Target, a fungal SUMO family protein: MSDTENTGGSPPAAEAGPKEEKGTHINVKVSDGTQEVFFKVKRNTKFRRLMEAFAKRQGTSPDTMRFLVDGGRVHADQTPEDLDMDDGDTIEAHRAQIGGCL

Starting binder, a nanobody (VHH): EVQLVESGGGLVQPGGSLRLSCTASGMRFPIRSMGWYRQAPGNQRELAATISSGGSTNYADSVKGRFTISRDKNTVYLQMNSLKPEDTAVYYCHLLLEYSDDVFLEYWGQGTQVTVSS

Predicted structure:
Amino acid sequence: MSDTENTGGSPPAAEAGPKEEKGTHINVKVSDGTQEVFFKVKRNTKFRRLMEAFAKRQGTSPDTMRFLVDGGRVHADQTPEDLDMDDGDTIEAHRAQIGGCL
Amino acid sequence: EVQLVESGGGLVQPGGSLRLSCTASGMRFPIRSMGWYRQAPGNQRELAATISSGGSTNYADSVKGRFTISRDKNTVYLQMNSLKPEDTAVYYCHLLLEYSDDVFLEYWGQGTQVTVSS
Repeated sequence: MSDTENTGGSPPAAEAGPKEEKGTHINVKVSDGTQEVFFKVKRNTKFRRLMEAFAKRQGTSPDTMRFLVDGGRVHADQTPEDLDMDDGDTIEAHRAQIGGCL
Repeated sequence: EVQLVESGGGLVQPGGSLRLSCTASGMRFPIRSMGWYRQAPGNQRELAATISSGGSTNYADSVKGRFTISRDKNTVYLQMNSLKPEDTAVYYCHLLLEYSDDVFLEYWGQGTQVTVSS
């Protein structure tokens, strides 16, 4: 029970998190519907690293997850720049379907 | 799961002192920095103090000389001396974990109220 406590994942009352200067890093939120993890990444960072970090945080591998931006699949070799992402954008994380009957 | 447990807030008279603490647990990645941000009513959240894994500190100009940040492993402390009414705010523990040189994970505490008033 206590191992699932959501501490520090939600910014308190702040709009879209802390203000950042326009620069090399953007804030990206990854949500699986129950938890939110806030990442700071460069616009040219491949999503593979973010996907690995998110999955490793959950004790699993990125192969068990799929990631969506605005309903479109995000691939590991893409970057925030490739998707023209803005600071504060959200990536949705879902369990990947591995079986053949889905 | 990462947890941040904050303590030490409260009501204090001007010129008084408080010591905030925040303990982080459940990390799977090394700590890059810990610190404190604060948000007064009607204002945006602003830096108060941070300390990096290497021990480098950064302070807002408004608190230099009065606040001291320190860290012992997974616990960060903010010693606040000579408190002024303008220091009244909710103070949030801030944790930054480093996955790689260009990917960081950011966590916030739930906040602790500091009120400086007669």

The site spans target strand residues H25, N27 and V37 to K42, loop residue T45, and helix residues from R49 to R57. The nanobody meets it mainly through CDR3, with help from CDR1. Numbering is sequential along each chain, without an antibody scheme.

All structures here are modelled, so every effect on binding is a prediction, not a measurement. Each candidate mutates the best design so far and is compared with it; only improvements are carried forward.

## Leucine at 107

What does Y107->L do in the binder's CDR3? The modelled interface deteriorates. Tyrosine hydrogen-bonds to target R57, whereas the leucine candidate cannot be placed reliably. Leucine offers arginine no polar partner, which may explain the loss.

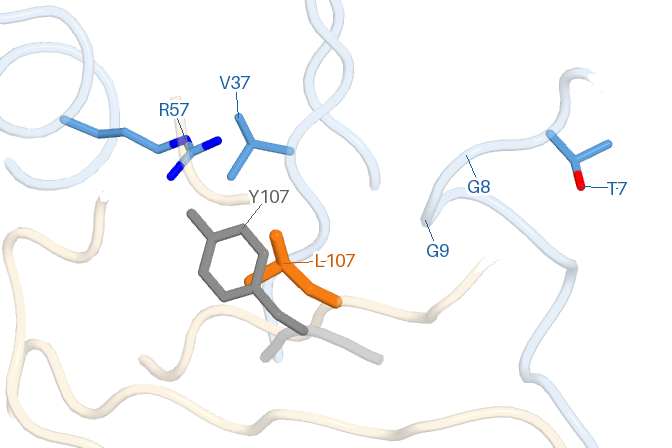
Y107->L near target V37 and R57, with the old side chain gray, the new one orange and target residues blue. Throughout, dashed lines are the polar contacts of just the one model drawn; the text counts only contacts that most of the models share.

## Phenylalanine at 105

How does L105->F fare? The modelled interface improves greatly, making this the best design so far. Leucine rests against target V37 and F39; phenylalanine keeps both and reaches A53 and R57 on the helix. The ring probably fills the space between strand and helix more completely. The binder shifts, adding packing between its E106 and target F38, while its R28, F29 and Y99 lose packing on R57, A53 and R49, respectively.

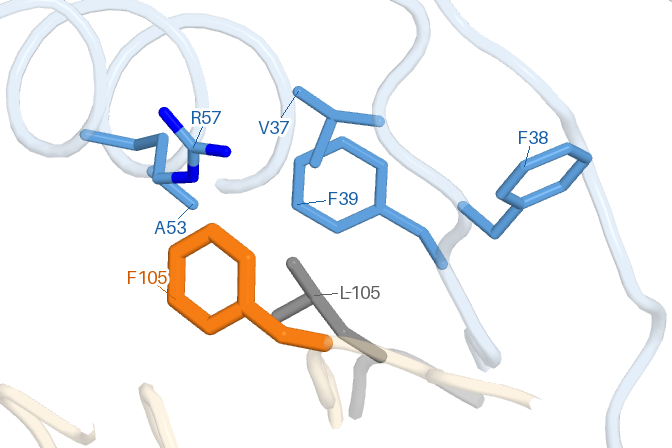
L105->F among target V37, F39, A53 and R57.

## Isoleucine at 102

What follows from D102->I? The mutation is computed to be highly unfavorable. The binder's aspartate forms a salt bridge with target R49, a hydrogen bond with T45, and backbone hydrogen bonds with K42 and T45. With isoleucine, no dependable pose emerges. A branched hydrocarbon seems ill suited to these polar surroundings.

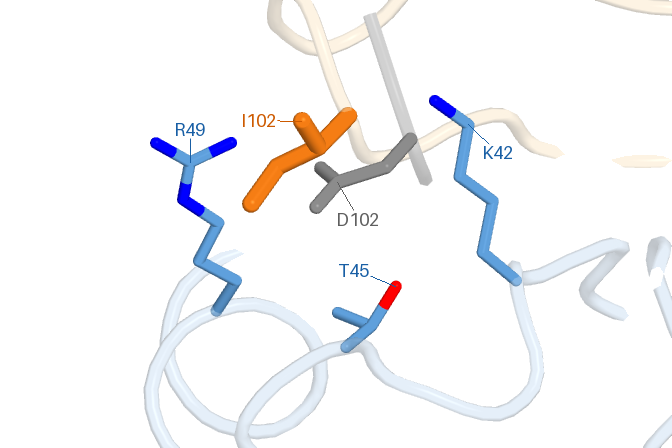
D102->I laid onto the earlier pose, beside target K42, T45 and R49.

## Arginine at 102

And D102->R? This candidate is far inferior by the score, and its placement is uncertain. Where aspartate pairs with target R49, arginine would bring positive charge close to both R49 and K42, so repulsion is a plausible cause.

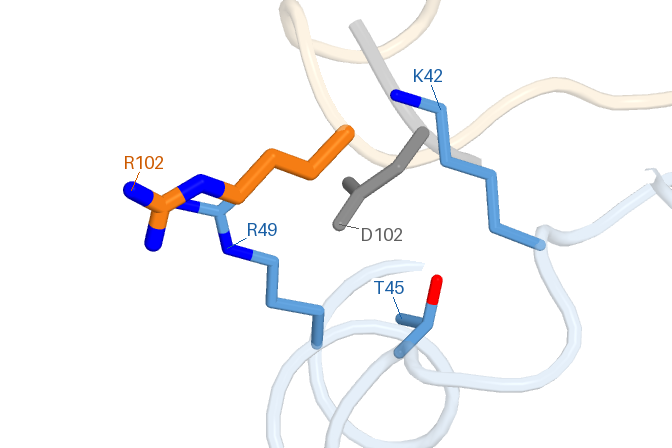
D102->R laid onto the earlier pose, with target K42, T45 and R49.

## Asparagine at 99

What happens with Y99->N? The modelled interface deteriorates sharply. The binder's tyrosine lies against E52 and A53 of the target helix, while the asparagine candidate finds no convincing pose. A small amide probably cannot replace the ring's broad surface.

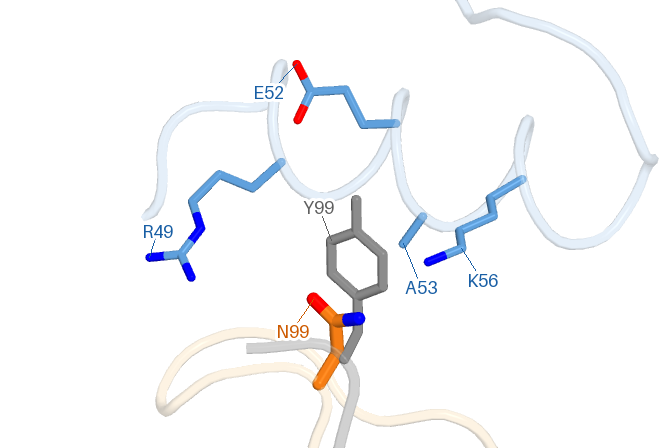
Y99->N near target R49, E52, A53 and K56.

## Alanine at 100

Does S100->A matter? The score is essentially unchanged, so serine stays. Although the pose moves, either residue only grazes target R49, suggesting that the hydroxyl contributes little.

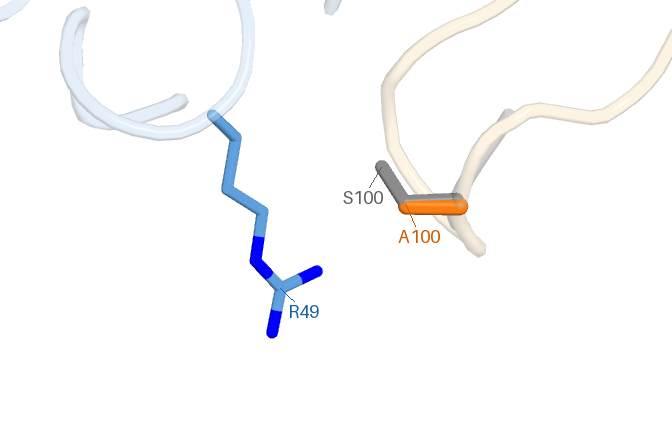
S100->A near target R49, with the old binder laid onto the new pose.

## Methionine at 96

What is the effect of L96->M? It is computed to be strongly unfavorable. Both binder side chains lie against target K40, and the pose shifts. The contacts do not explain a loss this large.

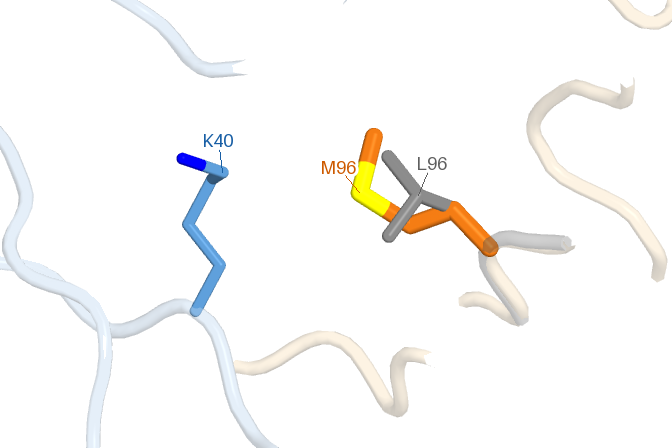
L96->M beside target K40, with the old binder laid onto the new pose.

## Threonine at 99

How does Y99->T compare? It is much inferior by the score. Tyrosine's packing on target E52 and A53 gives way to an uncertain pose. Threonine, like asparagine, may be too small to cover this part of the helix.

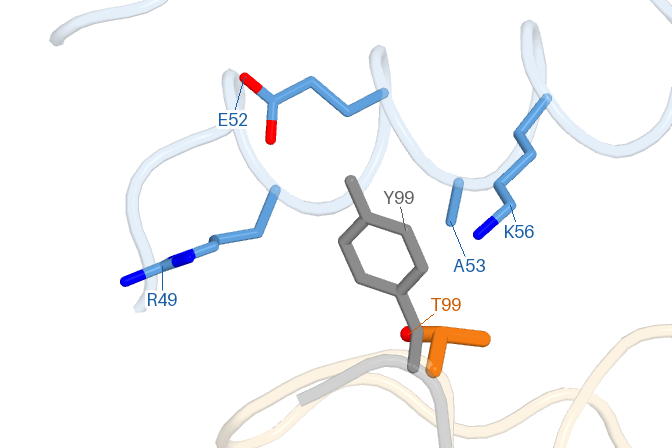
Y99->T with target R49, E52, A53 and K56.

## Isoleucine at 99

What about Y99->I? The modelled interface deteriorates severely, again without a reliable pose. Isoleucine is nonpolar but lacks the flat ring that rests on target E52 and A53, so hydrophobicity alone appears insufficient.

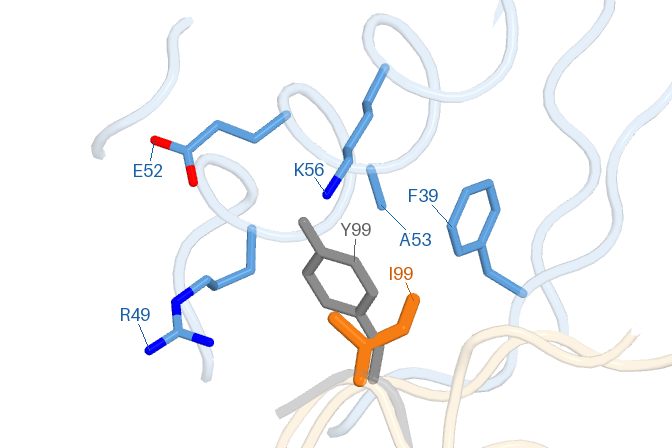
Y99->I near target F39, R49, E52, A53 and K56.

## Tryptophan at 105

What does F105->W bring? The change is computed to be very unfavorable. Tryptophan retains contact with target F39, A53 and R57 but loses V37. As the binder shifts, its D102 gives up the hydrogen bonds to T45 and trades its salt bridge from R49 to K42. The larger ring may be too bulky to sit where phenylalanine does.

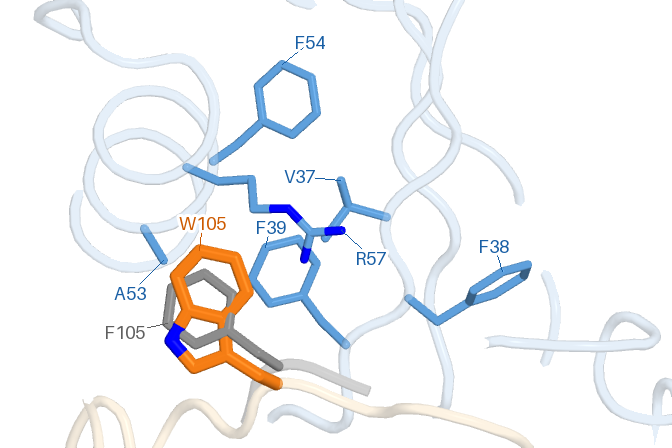
F105->W among target V37, F39, A53, F54 and R57.

## Alanine at 107

How does Y107->A turn out? The candidate is inferior by the score. The pose moves, the hydrogen bond to target R57 disappears, and alanine makes no lasting contact. As with leucine, the likely problem is the missing polar partner for R57.

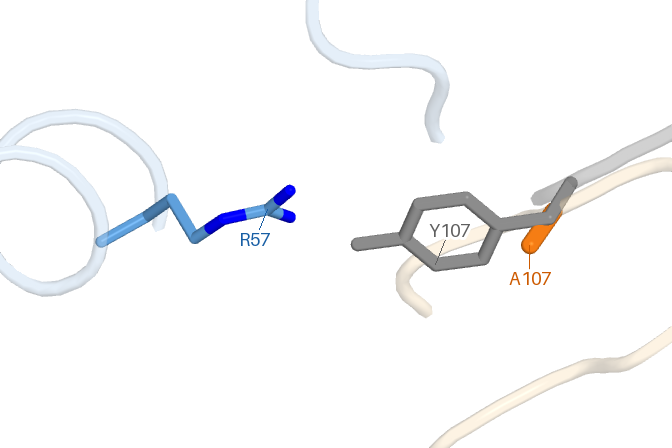
Y107->A near target R57.

## Glutamine at 106

What changes with E106->Q? The modelled interface improves, and this becomes the best design so far. Glutamine preserves glutamate's backbone hydrogen bond and packing with target F38. In a shifted pose, it adds a hydrogen bond to N27 and packing on F39. An amide can donate as well as accept hydrogen bonds, which may suit this strand surface better than a carboxylate does.

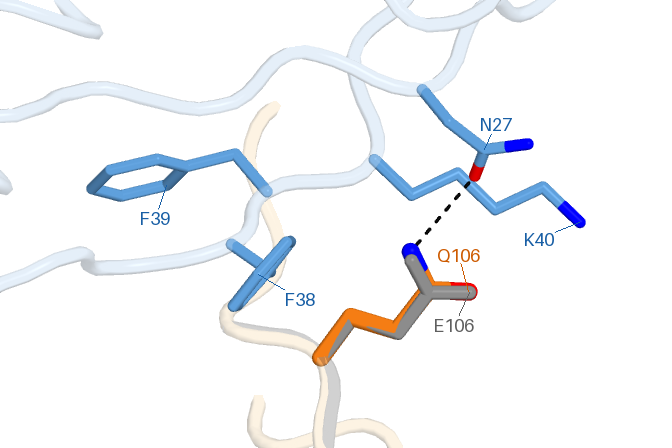
E106->Q with target N27, F38, F39 and K40, the old binder laid onto the new pose.

## Glutamine at 102

Where does D102->Q lead? It is computed to be unfavorable. The pose shifts, though glutamine keeps the packing and backbone hydrogen bonds with target K42 and T45. It loses the R49 salt bridge and the side-chain hydrogen bond to T45. Together with isoleucine and arginine, this suggests a preference for a short, acidic residue.

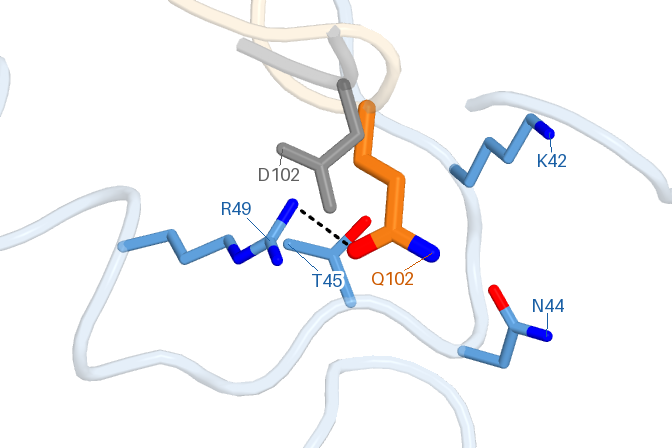
D102->Q beside target K42, N44, T45 and R49.

## Aspartate at 107

What comes of Y107->D? The candidate is superior by the score and becomes the best design so far. By now tyrosine only brushes target R57, whereas aspartate forms a salt bridge with it. The binder also shifts, letting its Q106 pack against K40 and hydrogen-bond to the F39 backbone. Charge pairing plausibly supplies what leucine and alanine could not.

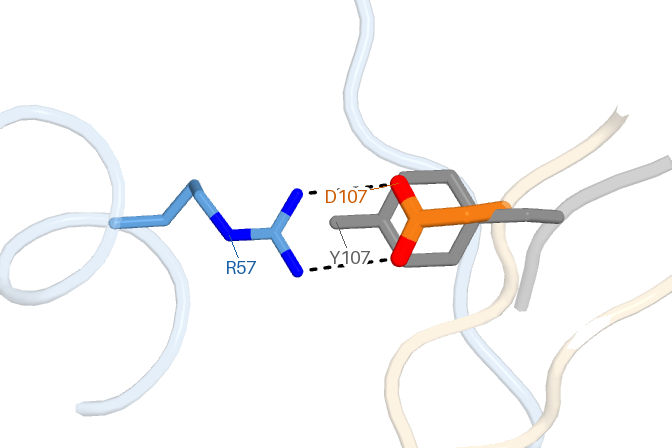
Y107->D beside target R57.

## Phenylalanine at 99

What difference does Y99->F make? The modelled interface is about as good as before, so tyrosine remains. Both rings cover target E52 and A53, suggesting that the ring matters more than its hydroxyl. Binder D102 loses its hydrogen bonds to T45 and switches from R49 to K42, so that rearrangement is not always costly.

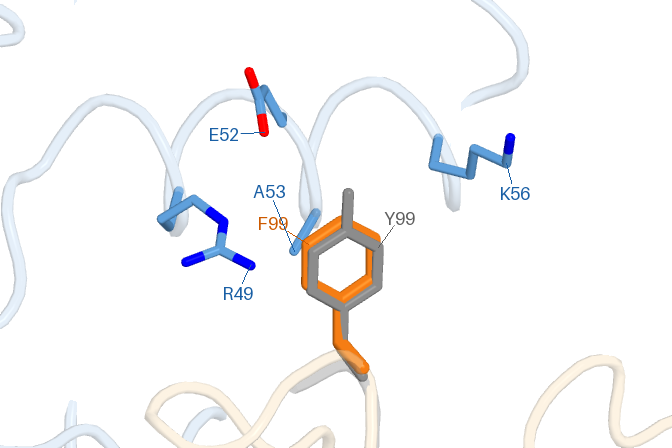
Y99->F with target R49, E52, A53 and K56.

## Isoleucine at 103

How does V103->I perform? It is computed to be roughly neutral and is not kept. Valine contacts target F39, V41 and R49; isoleucine exchanges V41 for T45 and L50. Binder Y99 gains packing on K56, while D102 loses its backbone hydrogen bond to T45. These gains and losses may cancel.

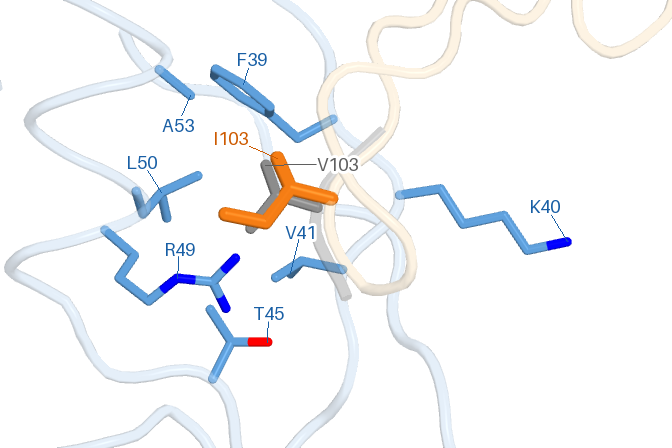
V103->I among target F39, V41, T45, R49 and L50.

## Tyrosine at 103

And V103->Y? The modelled interface deteriorates markedly, leaving no trustworthy pose. The space that valine occupies between target F39, V41 and R49 accepts isoleucine but is probably too tight for tyrosine's ring.

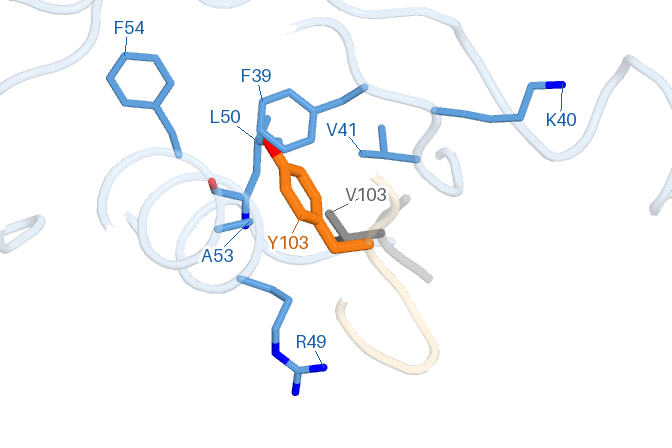
V103->Y laid onto the earlier pose, near target F39, V41, R49 and L50.

## Serine at 105

What results from F105->S? The candidate is greatly inferior by the score. Serine touches target F39 and hydrogen-bonds to R57, but loses V37 and A53. The binder shifts, bringing its Y99 to F39 and R57, while L96 leaves K40 and D102 loses its backbone bonds to K42 and T45. A hydrogen bond apparently cannot replace the ring's nonpolar packing.

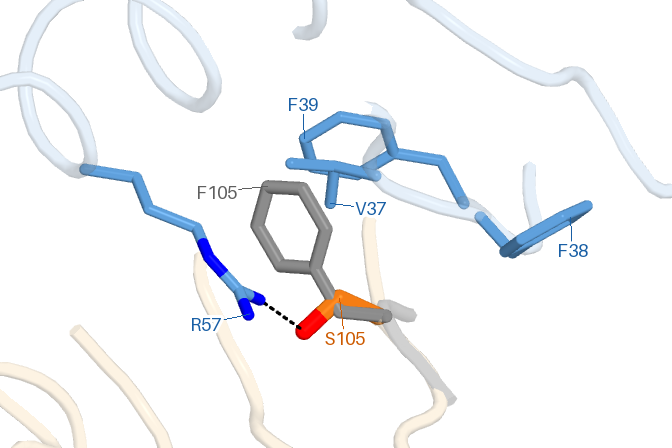
F105->S with target V37, F39 and R57, the old binder laid onto the new pose.

## What the target favors

The best design overall carries L105->F + E106->Q + Y107->D. It is far superior to the start by the score, and its interface is predicted with confidence.

Final sequence: EVQLVESGGGLVQPGGSLRLSCTASGMRFPIRSMGWYRQAPGNQRELAATISSGGSTNYADSVKGRFTISRDKNTVYLQMNSLKPEDTAVYYCHLLLEYSDDVFFQDWGQGTQVTVSS

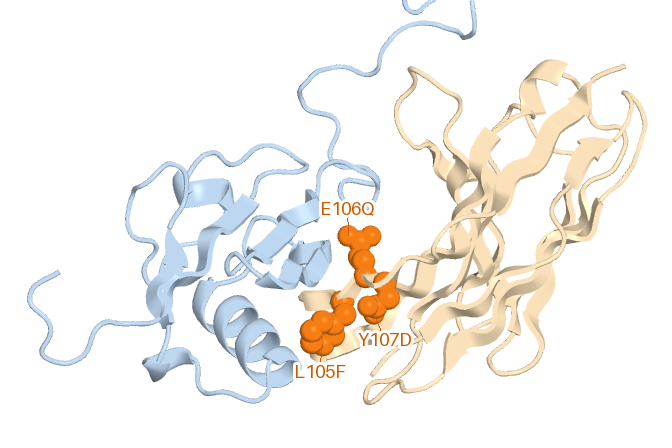
The final complex, with the target pale blue, the binder pale orange and the mutated side chains as orange spheres.

The predictions favor a CDR3 that bridges strand and helix, with the backbones of binder F104 and Q106 bonded to target K40 and F38. At binder position 105, phenylalanine best fits between V37, F39, A53 and R57. Position 103 suits valine or isoleucine, and 99 suits tyrosine or phenylalanine against E52 and A53. Around this core, the models prefer aspartate at 102 by T45 and R49, glutamine at 106 by N27, and aspartate at 107 opposite R57.

They disfavor tryptophan or serine at 105, tyrosine at 103, methionine in place of L96, and the nonaromatic residues tried at 99. Avoid also removing the acid at 102 or facing R57 with a nonpolar side chain at 107.